Target, a bacterial DUF86 domain-containing protein: MTVPLILLKKLAMLREHAARVRRRRPPAQATFEADIDVQDALALSFLVAVQEANDIAMHIAADEGWGLPGSYAEAFEILARNSVITVDHARELGGVASVRNRIAHGYASLDPGRLWIELPAGLDALERFVEAIARLADRASGA

Starting design, a 72-residue minibinder: GDEEIRAAIPEIREYLREARRRRGGDLEIAEIIDIMNQVASFLEKALDDGDELLTRFLASGLAEEVRQLKAQ

Predicted starting complex, target first:
């Protein structure tokens, strides 16, 4: 797979925003729930990271001719069907897409306790996605 | 390794600066060069952070993009 220039930037943005979430996450849930500024900062960085991951997945699916996903979750499912990520990993990223949708479309009613619980698994799934894409690119160049 | 990659960044930036001056009247070329400079900045940060995975990914990709731009 040849990695177009825009995907280089998107993967770097994904990595940076995931790192922002980890760096800014307070040590205690009570602290997070009491601080709207921290909630907003983490939610925004997570939303950006998920958007970049999805854009990468959609671009790869289109470039390879694997289909046009109708949703964030479907984009990750297409990558799993083509062995870029595992089926279990795509399911985890579907959950990440669900969290992103709640942030983007229902933030006024977002439960910060639920967000606190969901962010660590979501970040882990996103970081493993970075690894999968980097491995895919490295394998293509090294073959 | 990382030391060769870090040493190459100023050379890439100098090339991109000159290419922007000579070819920047083409808006698509100017945009490509601007993105390449952003990627170079992310690569510097990845090197500073010891992020080996991102370093290799960005370095390989940026080198290929420079080769393609030169071939035009």
């Amino acid at each position: 797979m040849t990695v177009p220039l825009i995907l280089l930037k998107k993967l770097a943005m994904l990595r940076e925003h995931a790192a922002r979430v980890r760096r800014r996450r307070p040590p205690a849930q009570a602290t997070f729930e009491a601080d709207i500024d921290v909630q907003d900062a983490l939610a925004l960085s997570f939303l950006v990271a998920v958007q970049e991951a999805n854009d990468i997945a959609m671009h790869i699916a289109a470039d390879e001719g694997w289909g046009l996903p109708g949703s964030y979750a479907e984009a990750f499912e297409i990558l799993a069907r083509n062995s870029v990520i595992t089926v279990d990993h795509a399911r985890e990223l579907g959950g990440v897409a669900s969290v992103r949708n709640r942030i983007a479309h229902g933030y006024a009613s977002l439960d910060p306790g639920r967000l606190w619980i969901e962010l660590p698994a979501g970040l882990d799934a996103l970081e493993r996605f970075v690894e999968a894409i980097a491995r895919l690119a490295d394998r293509a160049s090294g073959a | 390794g990382d030391e060769e990659i870090r040493a190459a960044i100023p050379e890439i930036r100098e090339y991109l600066r000159e290419a922007r001056r000579r070819r920047g009247g083409d808006l698509e070329i100017a945009e490509i060069i601007d993105i390449m400079n952003q990627v170079a900045s992310f690569l510097e940060k990845a090197l500073d952070d010891g992020d080996e995975l991102l370093t290799r990914f960005l370095a390989s990709g940026l080198a290929e993009e420079v080769r393609q731009l030169k071939a035009q």

The site lay along the target's first helix and a neighboring helix near its C-terminus. Target Val3, Leu5, Leu8, Leu11, Ala12, Met13, Ala134 and Ala137 formed a nonpolar surface, bordered by the charged Lys9, Arg15, Glu16 and Glu131. The binder met it with helices 2 and 3 and the loop between them. All structures and binding effects described here were predicted by computation, and none was measured in a laboratory.

## Trial 1: position 57

Mutating phenylalanine 57 to serine, in binder helix 3, gave weaker predicted binding than the starting design, the first incumbent. The ring had touched target Val3, Leu8, Leu11, Ala134 and Ala137, bridging both helices. Serine offered only a hydrogen bond to the Ala134 backbone, apparently a poor exchange for that buried surface.

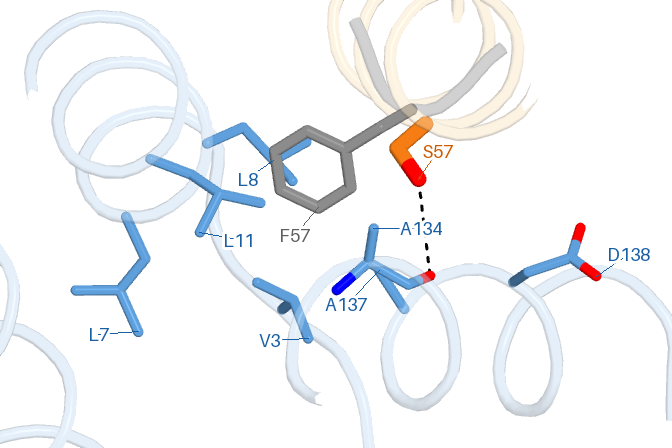
Binder phenylalanine 57 (gray) to serine (orange), with target residues including Leu8, Leu11 and Ala134 in blue. Here and below, any dashes link polar atoms that lie close in one sampled model; the text follows the consensus of the predictions, so the two can differ.

## Trial 2: position 42

With phenylalanine 42 changed to glutamate in binder helix 2, the variant was expected to fall far short of the incumbent. The ring had rested on target Ala12 and Met13. Glutamate kept the Ala12 contact and formed a salt bridge with target Arg15, but lost Met13 and sat near target Glu16, while binder Gln38 lost its hydrogen bond to target Lys9. Charge repulsion and lost packing probably outweighed the new bridge.

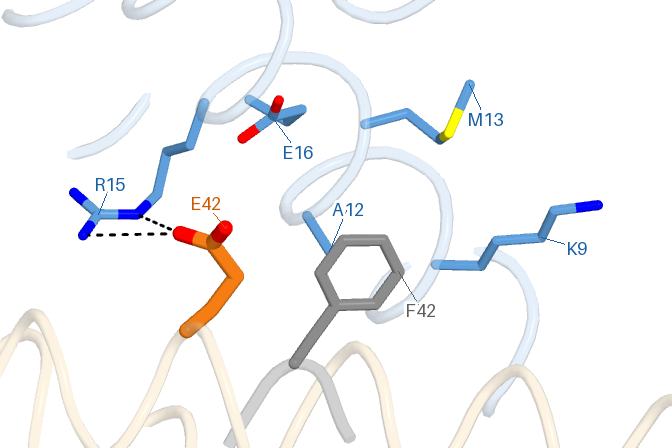
Binder phenylalanine 42 to glutamate, with target Ala12, Met13, Arg15 and Glu16.

## Trial 3: position 65

Computed against the incumbent, glutamate 65 to glutamine in binder helix 3 was positive for binding. The side chain stayed against target Leu5, but its hydrogen bond moved from the backbone of Leu5 to that of target Val3. Binder Glu64 gained a contact with target Thr2, and binder Gln68 a hydrogen bond to it. An amide can donate hydrogen bonds as well as accept them, which may have suited the target's N-terminal loop. The mutation was carried forward.

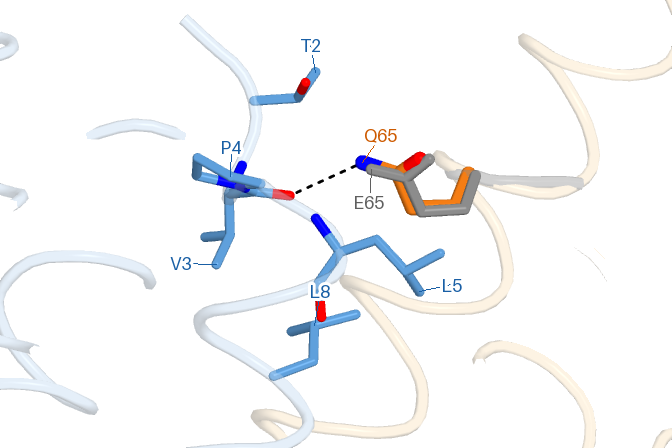
Binder glutamate 65 to glutamine, with target Thr2, Val3 and Leu5.

## Trial 4: position 42

The phenylalanine 42 to leucine variant was modelled as a poorer binder than the incumbent. Leucine still reached target Ala12 and Met13 and added Lys9, but binder Ile35 and Val39 lost their contacts with that lysine. A branched side chain may have fitted this stretch of helix less well than a flat ring.

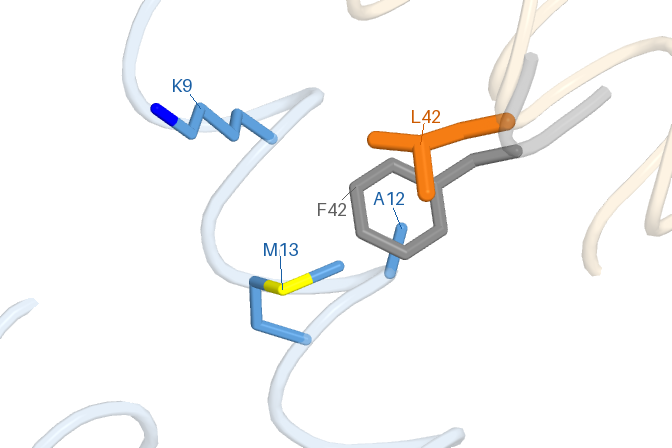
Binder phenylalanine 42 to leucine, with target Lys9, Ala12 and Met13.

## Trial 5: position 64

For glutamate 64 to tryptophan, in binder helix 3, predicted binding was far weaker than the incumbent's. Both side chains touched target Thr2, but the hydrogen bond from binder Gln68 to Thr2 disappeared. The bulky indole may have disturbed this polar edge, although the contacts hardly explained so large a drop.

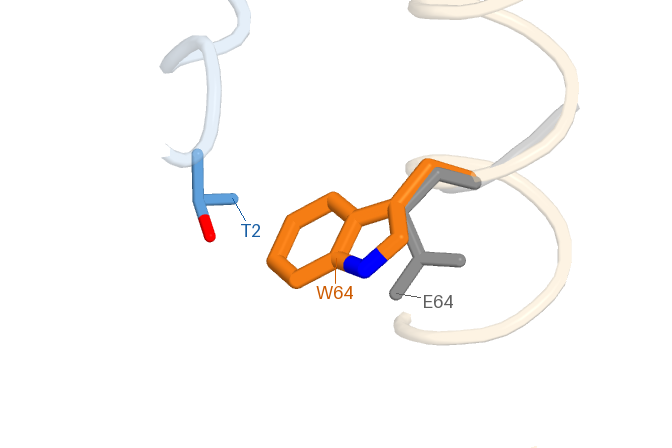
Binder glutamate 64 to tryptophan, with target Thr2.

## Trial 6: position 51

Given aspartate 51 to tyrosine, the variant was expected to trail the incumbent by a wide margin. Aspartate, in the binder's loop, had formed a salt bridge with target Arg15. The variant could not be placed reliably on the target, so its contacts were unknown. Lost charge pairing and added bulk were both plausible causes.

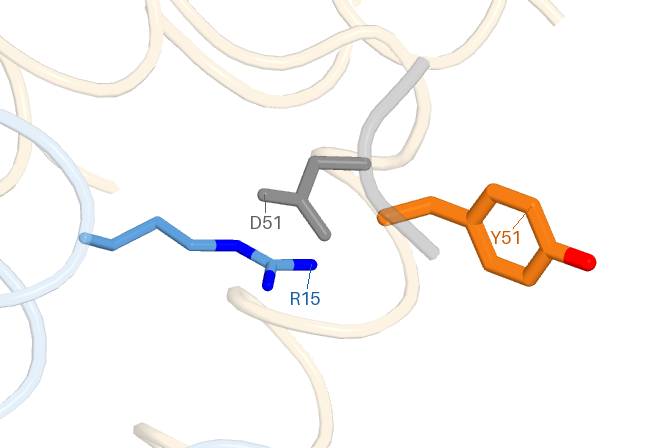
Binder aspartate 51 to tyrosine, overlaid on the incumbent's pose, with target Arg15.

## Trial 7: position 65

The computed effect of glutamine 65 to arginine was negative for binding relative to the incumbent. Arginine kept the hydrogen bond to the target's Val3 backbone and the contact with Leu5, and also reached target Pro4. However, binder Glu64 and Gln68 both let go of target Thr2, suggesting that the longer, charged side chain fitted at its neighbors' expense.

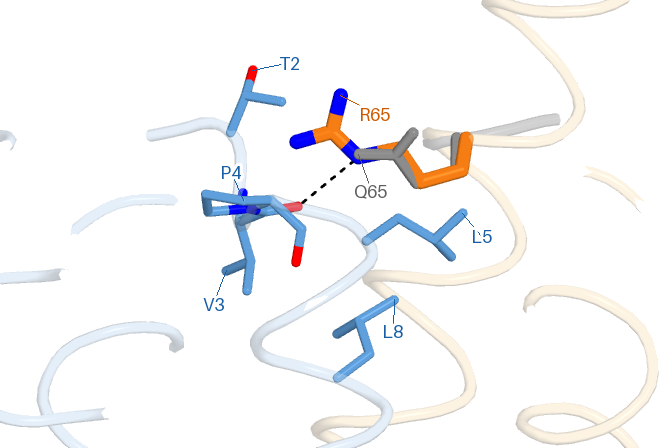
Binder glutamine 65 to arginine, with target Thr2, Val3, Pro4 and Leu5.

## Trial 8: position 61

The glycine 61 to asparagine variant behaved in the prediction as a much poorer binder than the incumbent. Glycine, in binder helix 3, had only grazed target Leu8, and no dependable arrangement emerged for the variant. There may have been little room for a side chain where the two proteins approached each other.

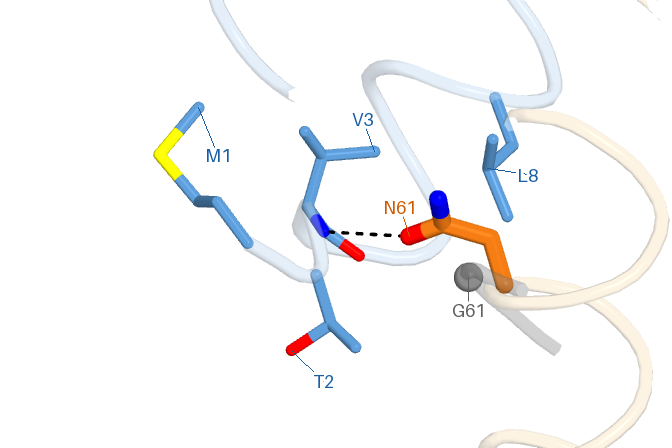
Binder glycine 61 to asparagine, with target Met1, Thr2, Val3 and Leu8.

## Trial 9: position 54

For leucine 54 to methionine, in binder helix 3, predicted binding was stronger than the incumbent's. Leucine had leaned only on target Arg15, whereas methionine also reached target Leu11 and Ala12. Binder Ile32 picked up contact with target Leu5 as well. The flexible, unbranched side chain probably extended further onto the nonpolar surface. This variant, which retained Gln65, became the incumbent.

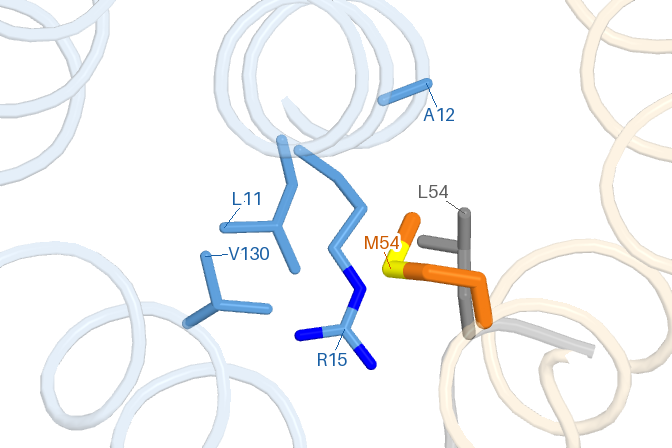
Binder leucine 54 to methionine, with target Leu11, Ala12 and Arg15.

## Trial 10: position 39

With valine 39 changed to alanine in binder helix 2, the variant was expected to bind far less well than the incumbent. Valine had nestled against target Leu8 and Lys9. The variant's placement was uncertain, but trimming the side chain to a methyl group plausibly left a gap in the interface.

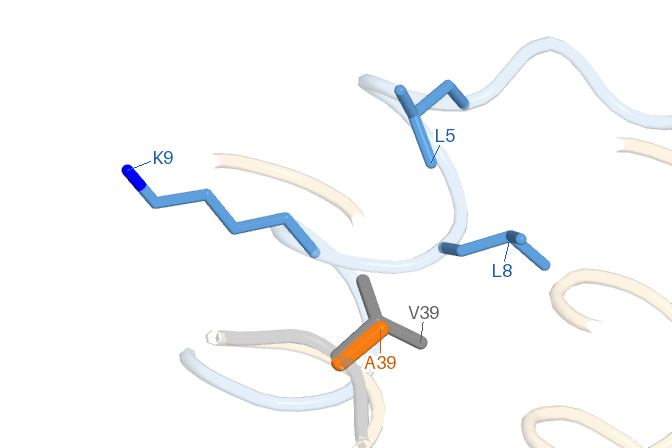
Binder valine 39 to alanine, overlaid on the incumbent's pose, with target Leu5, Leu8 and Lys9.

## Trial 11: position 57

Phenylalanine 57 to serine, now computed against the incumbent carrying Met54 and Gln65, was strongly negative for binding. Again a hydrogen bond to the target's Ala134 backbone replaced all of the ring's packing. Binder Val39 also lost target Leu8, and binder Gln65 its hydrogen bond to target Val3. The mutations adopted so far evidently could not make up for the ring.

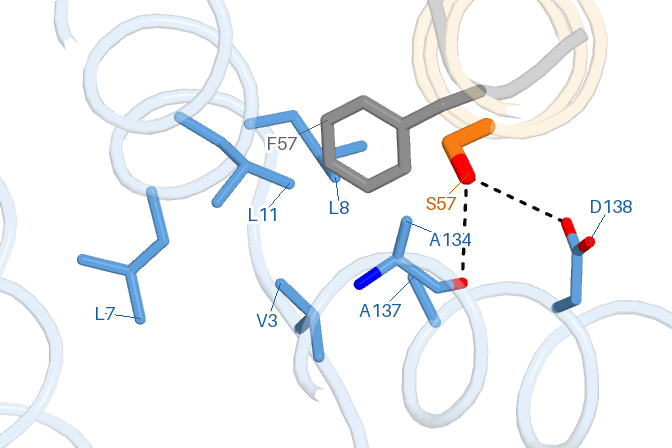
Binder phenylalanine 57 to serine, with target Val3, Leu8, Leu11 and Ala134.

## Trial 12: position 35

The isoleucine 35 to phenylalanine variant was modelled as a severely compromised binder beside the incumbent. Isoleucine, in binder helix 2, had lain against target Leu5 and Lys9. The variant yielded no trustworthy complex, so crowding by the larger, rigid ring remained only a possible explanation.

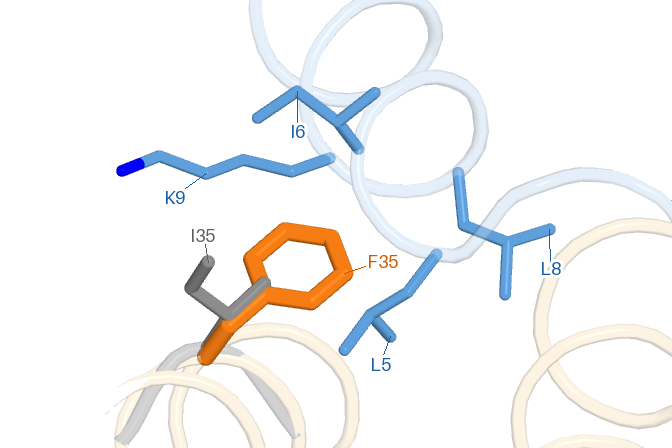
Binder isoleucine 35 to phenylalanine, overlaid on the incumbent's pose, with target Leu5, Ile6 and Lys9.

## Trial 13: position 57

For phenylalanine 57 to methionine, predicted binding was much weaker than the incumbent's. Methionine held target Leu11 and Ala134 but missed Val3, Leu8 and Ala137, and binder Gln65 lost its hydrogen bond to target Val3. Nonpolar character alone seemed insufficient without the breadth of a ring.

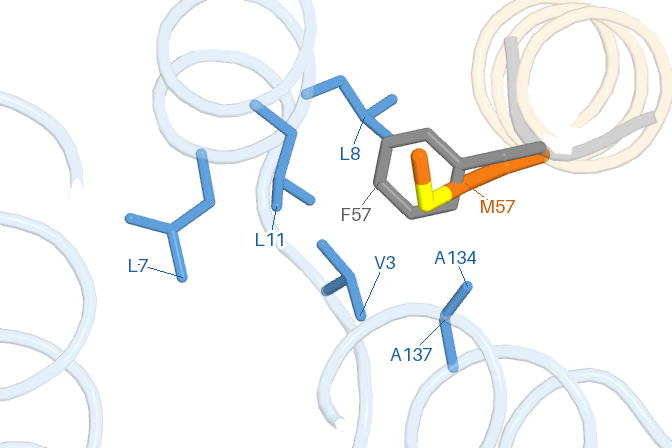
Binder phenylalanine 57 to methionine, with target Val3, Leu8, Leu11, Ala134 and Ala137.

## Trial 14: position 65

Given glutamine 65 to methionine, the variant was expected to fall far below the incumbent in binding. Glutamine had touched target Leu5 and hydrogen-bonded to the target's Val3 backbone. The new complex was too uncertain to read, but methionine is similar in size and lacks the amide, which suggested that the polar group mattered.

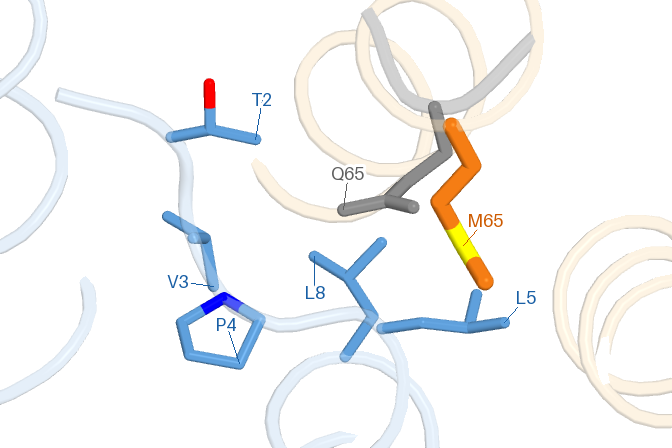
Binder glutamine 65 to methionine, overlaid on the incumbent's pose, with target Val3 and Leu5.

## Trial 15: position 57

Computed against the incumbent, phenylalanine 57 to lysine was heavily negative for binding. Lysine formed a salt bridge with target Asp138, but of the ring's partners it kept only target Ala134. Binder Val39 lost target Leu8, and the bond from binder Gln65 to target Val3 broke. An ion pair at the rim apparently could not repay the lost nonpolar packing.

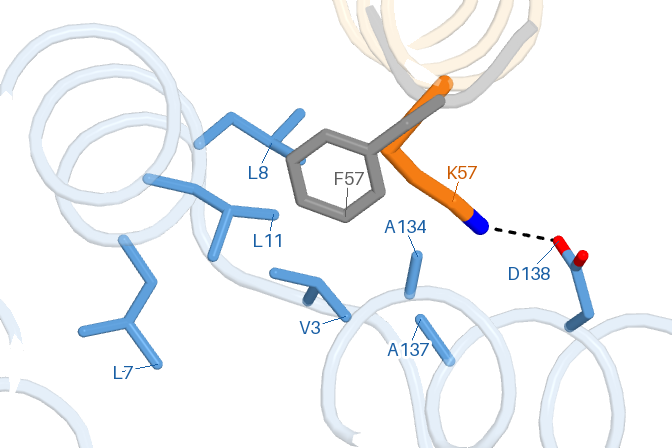
Binder phenylalanine 57 to lysine, with target Leu8, Leu11, Ala134 and Asp138.

## Trial 16: position 57

The phenylalanine 57 to tyrosine variant behaved in the prediction as a binder roughly equivalent to the incumbent. Tyrosine preserved all of the ring's contacts and added a hydrogen bond to the backbone of target Leu7. That bond may only have offset the cost of removing the hydroxyl from water. Phenylalanine was retained.

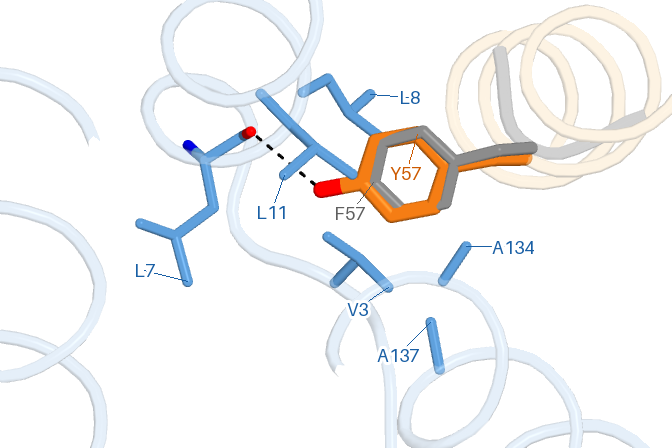
Binder phenylalanine 57 to tyrosine, with target Leu7, Leu8, Leu11 and Ala134.

## Trial 17: position 65

For glutamine 65 to leucine, predicted binding was far weaker than the incumbent's. Leucine touched target Leu5 and Leu8 but could not hydrogen-bond to target Val3. Further away, binder Met36 and Val39 lost target Leu5 and Lys9 respectively, and the salt bridge from binder Lys45 to target Glu16 broke. Without its polar anchor, the binder may have shifted.

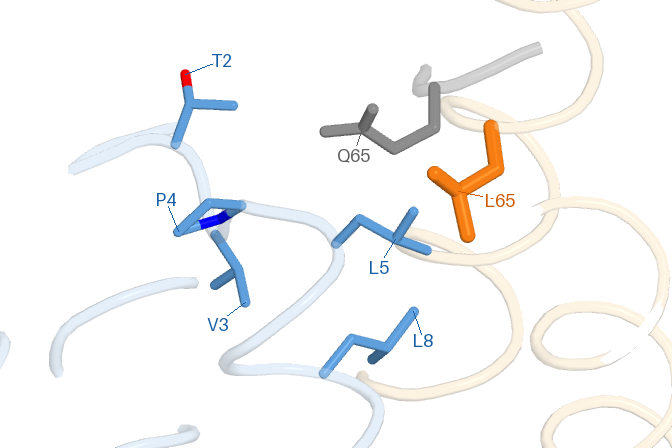
Binder glutamine 65 to leucine, with target Val3, Leu5 and Leu8.

## Trial 18: position 42

With phenylalanine 42 changed to tyrosine, the variant was expected to roughly equal the incumbent in binding. The ring still covered target Ala12 and Met13 and now also touched target Glu16, with no evident benefit. The shared aromatic face seemed to be what counted, and the incumbent stayed.

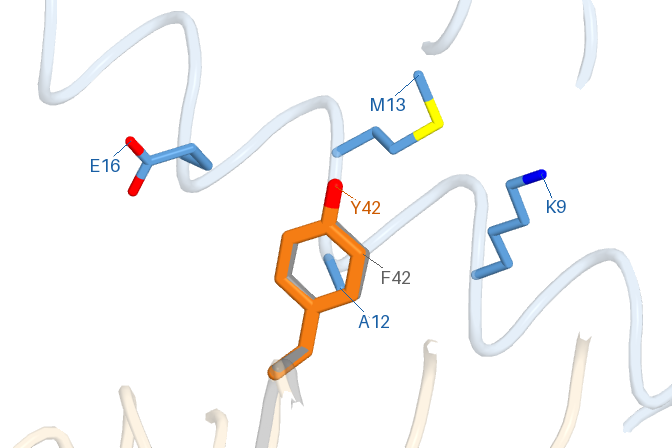
Binder phenylalanine 42 to tyrosine, with target Ala12, Met13 and Glu16.

## The final design

The best design combined glutamate 65 to glutamine with leucine 54 to methionine. It was predicted to bind far better than the starting design, and its interface was modelled with confidence.

Final sequence: GDEEIRAAIPEIREYLREARRRRGGDLEIAEIIDIMNQVASFLEKALDDGDELMTRFLASGLAEQVRQLKAQ

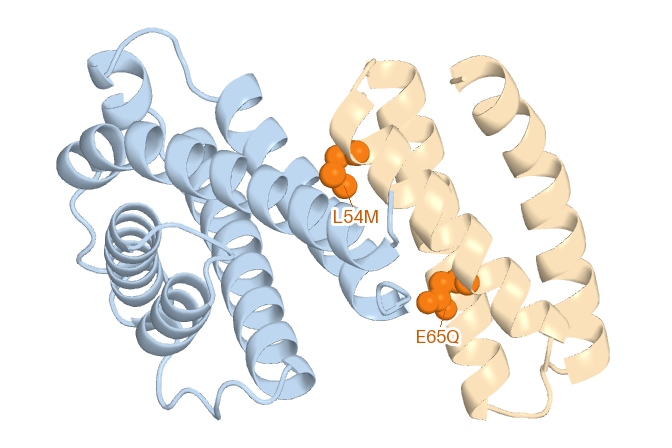
The final complex, with the target in pale blue, the binder in pale orange, and binder Met54 and Gln65 as orange spheres.

## What this target wants

The predictions favored aromatic rings at two binder positions: 57, spanning target Val3, Leu8, Leu11, Ala134 and Ala137, and 42, over target Ala12 and Met13. Phenylalanine and tyrosine served about equally at both. At binder position 54 they preferred methionine, which reached target Leu11 and Ala12, to leucine. At binder position 65 they preferred glutamine, hydrogen-bonded to the backbone of the target's N-terminal loop, over the charged residues tried and far over the nonpolar ones.

They also favored keeping binder Ile35 and Val39 against the patch of target Leu5, Leu8 and Lys9, binder Asp51 paired with target Arg15, binder Gly61 beside target Leu8, and binder Glu64 beside target Thr2, though each was compared with only one alternative. The changes to avoid were added bulk at binder positions 35, 51, 61 and 64, a smaller side chain at 39, a nonpolar one at 65, and any trade of ring packing at 42 or 57 for a lone hydrogen bond or salt bridge.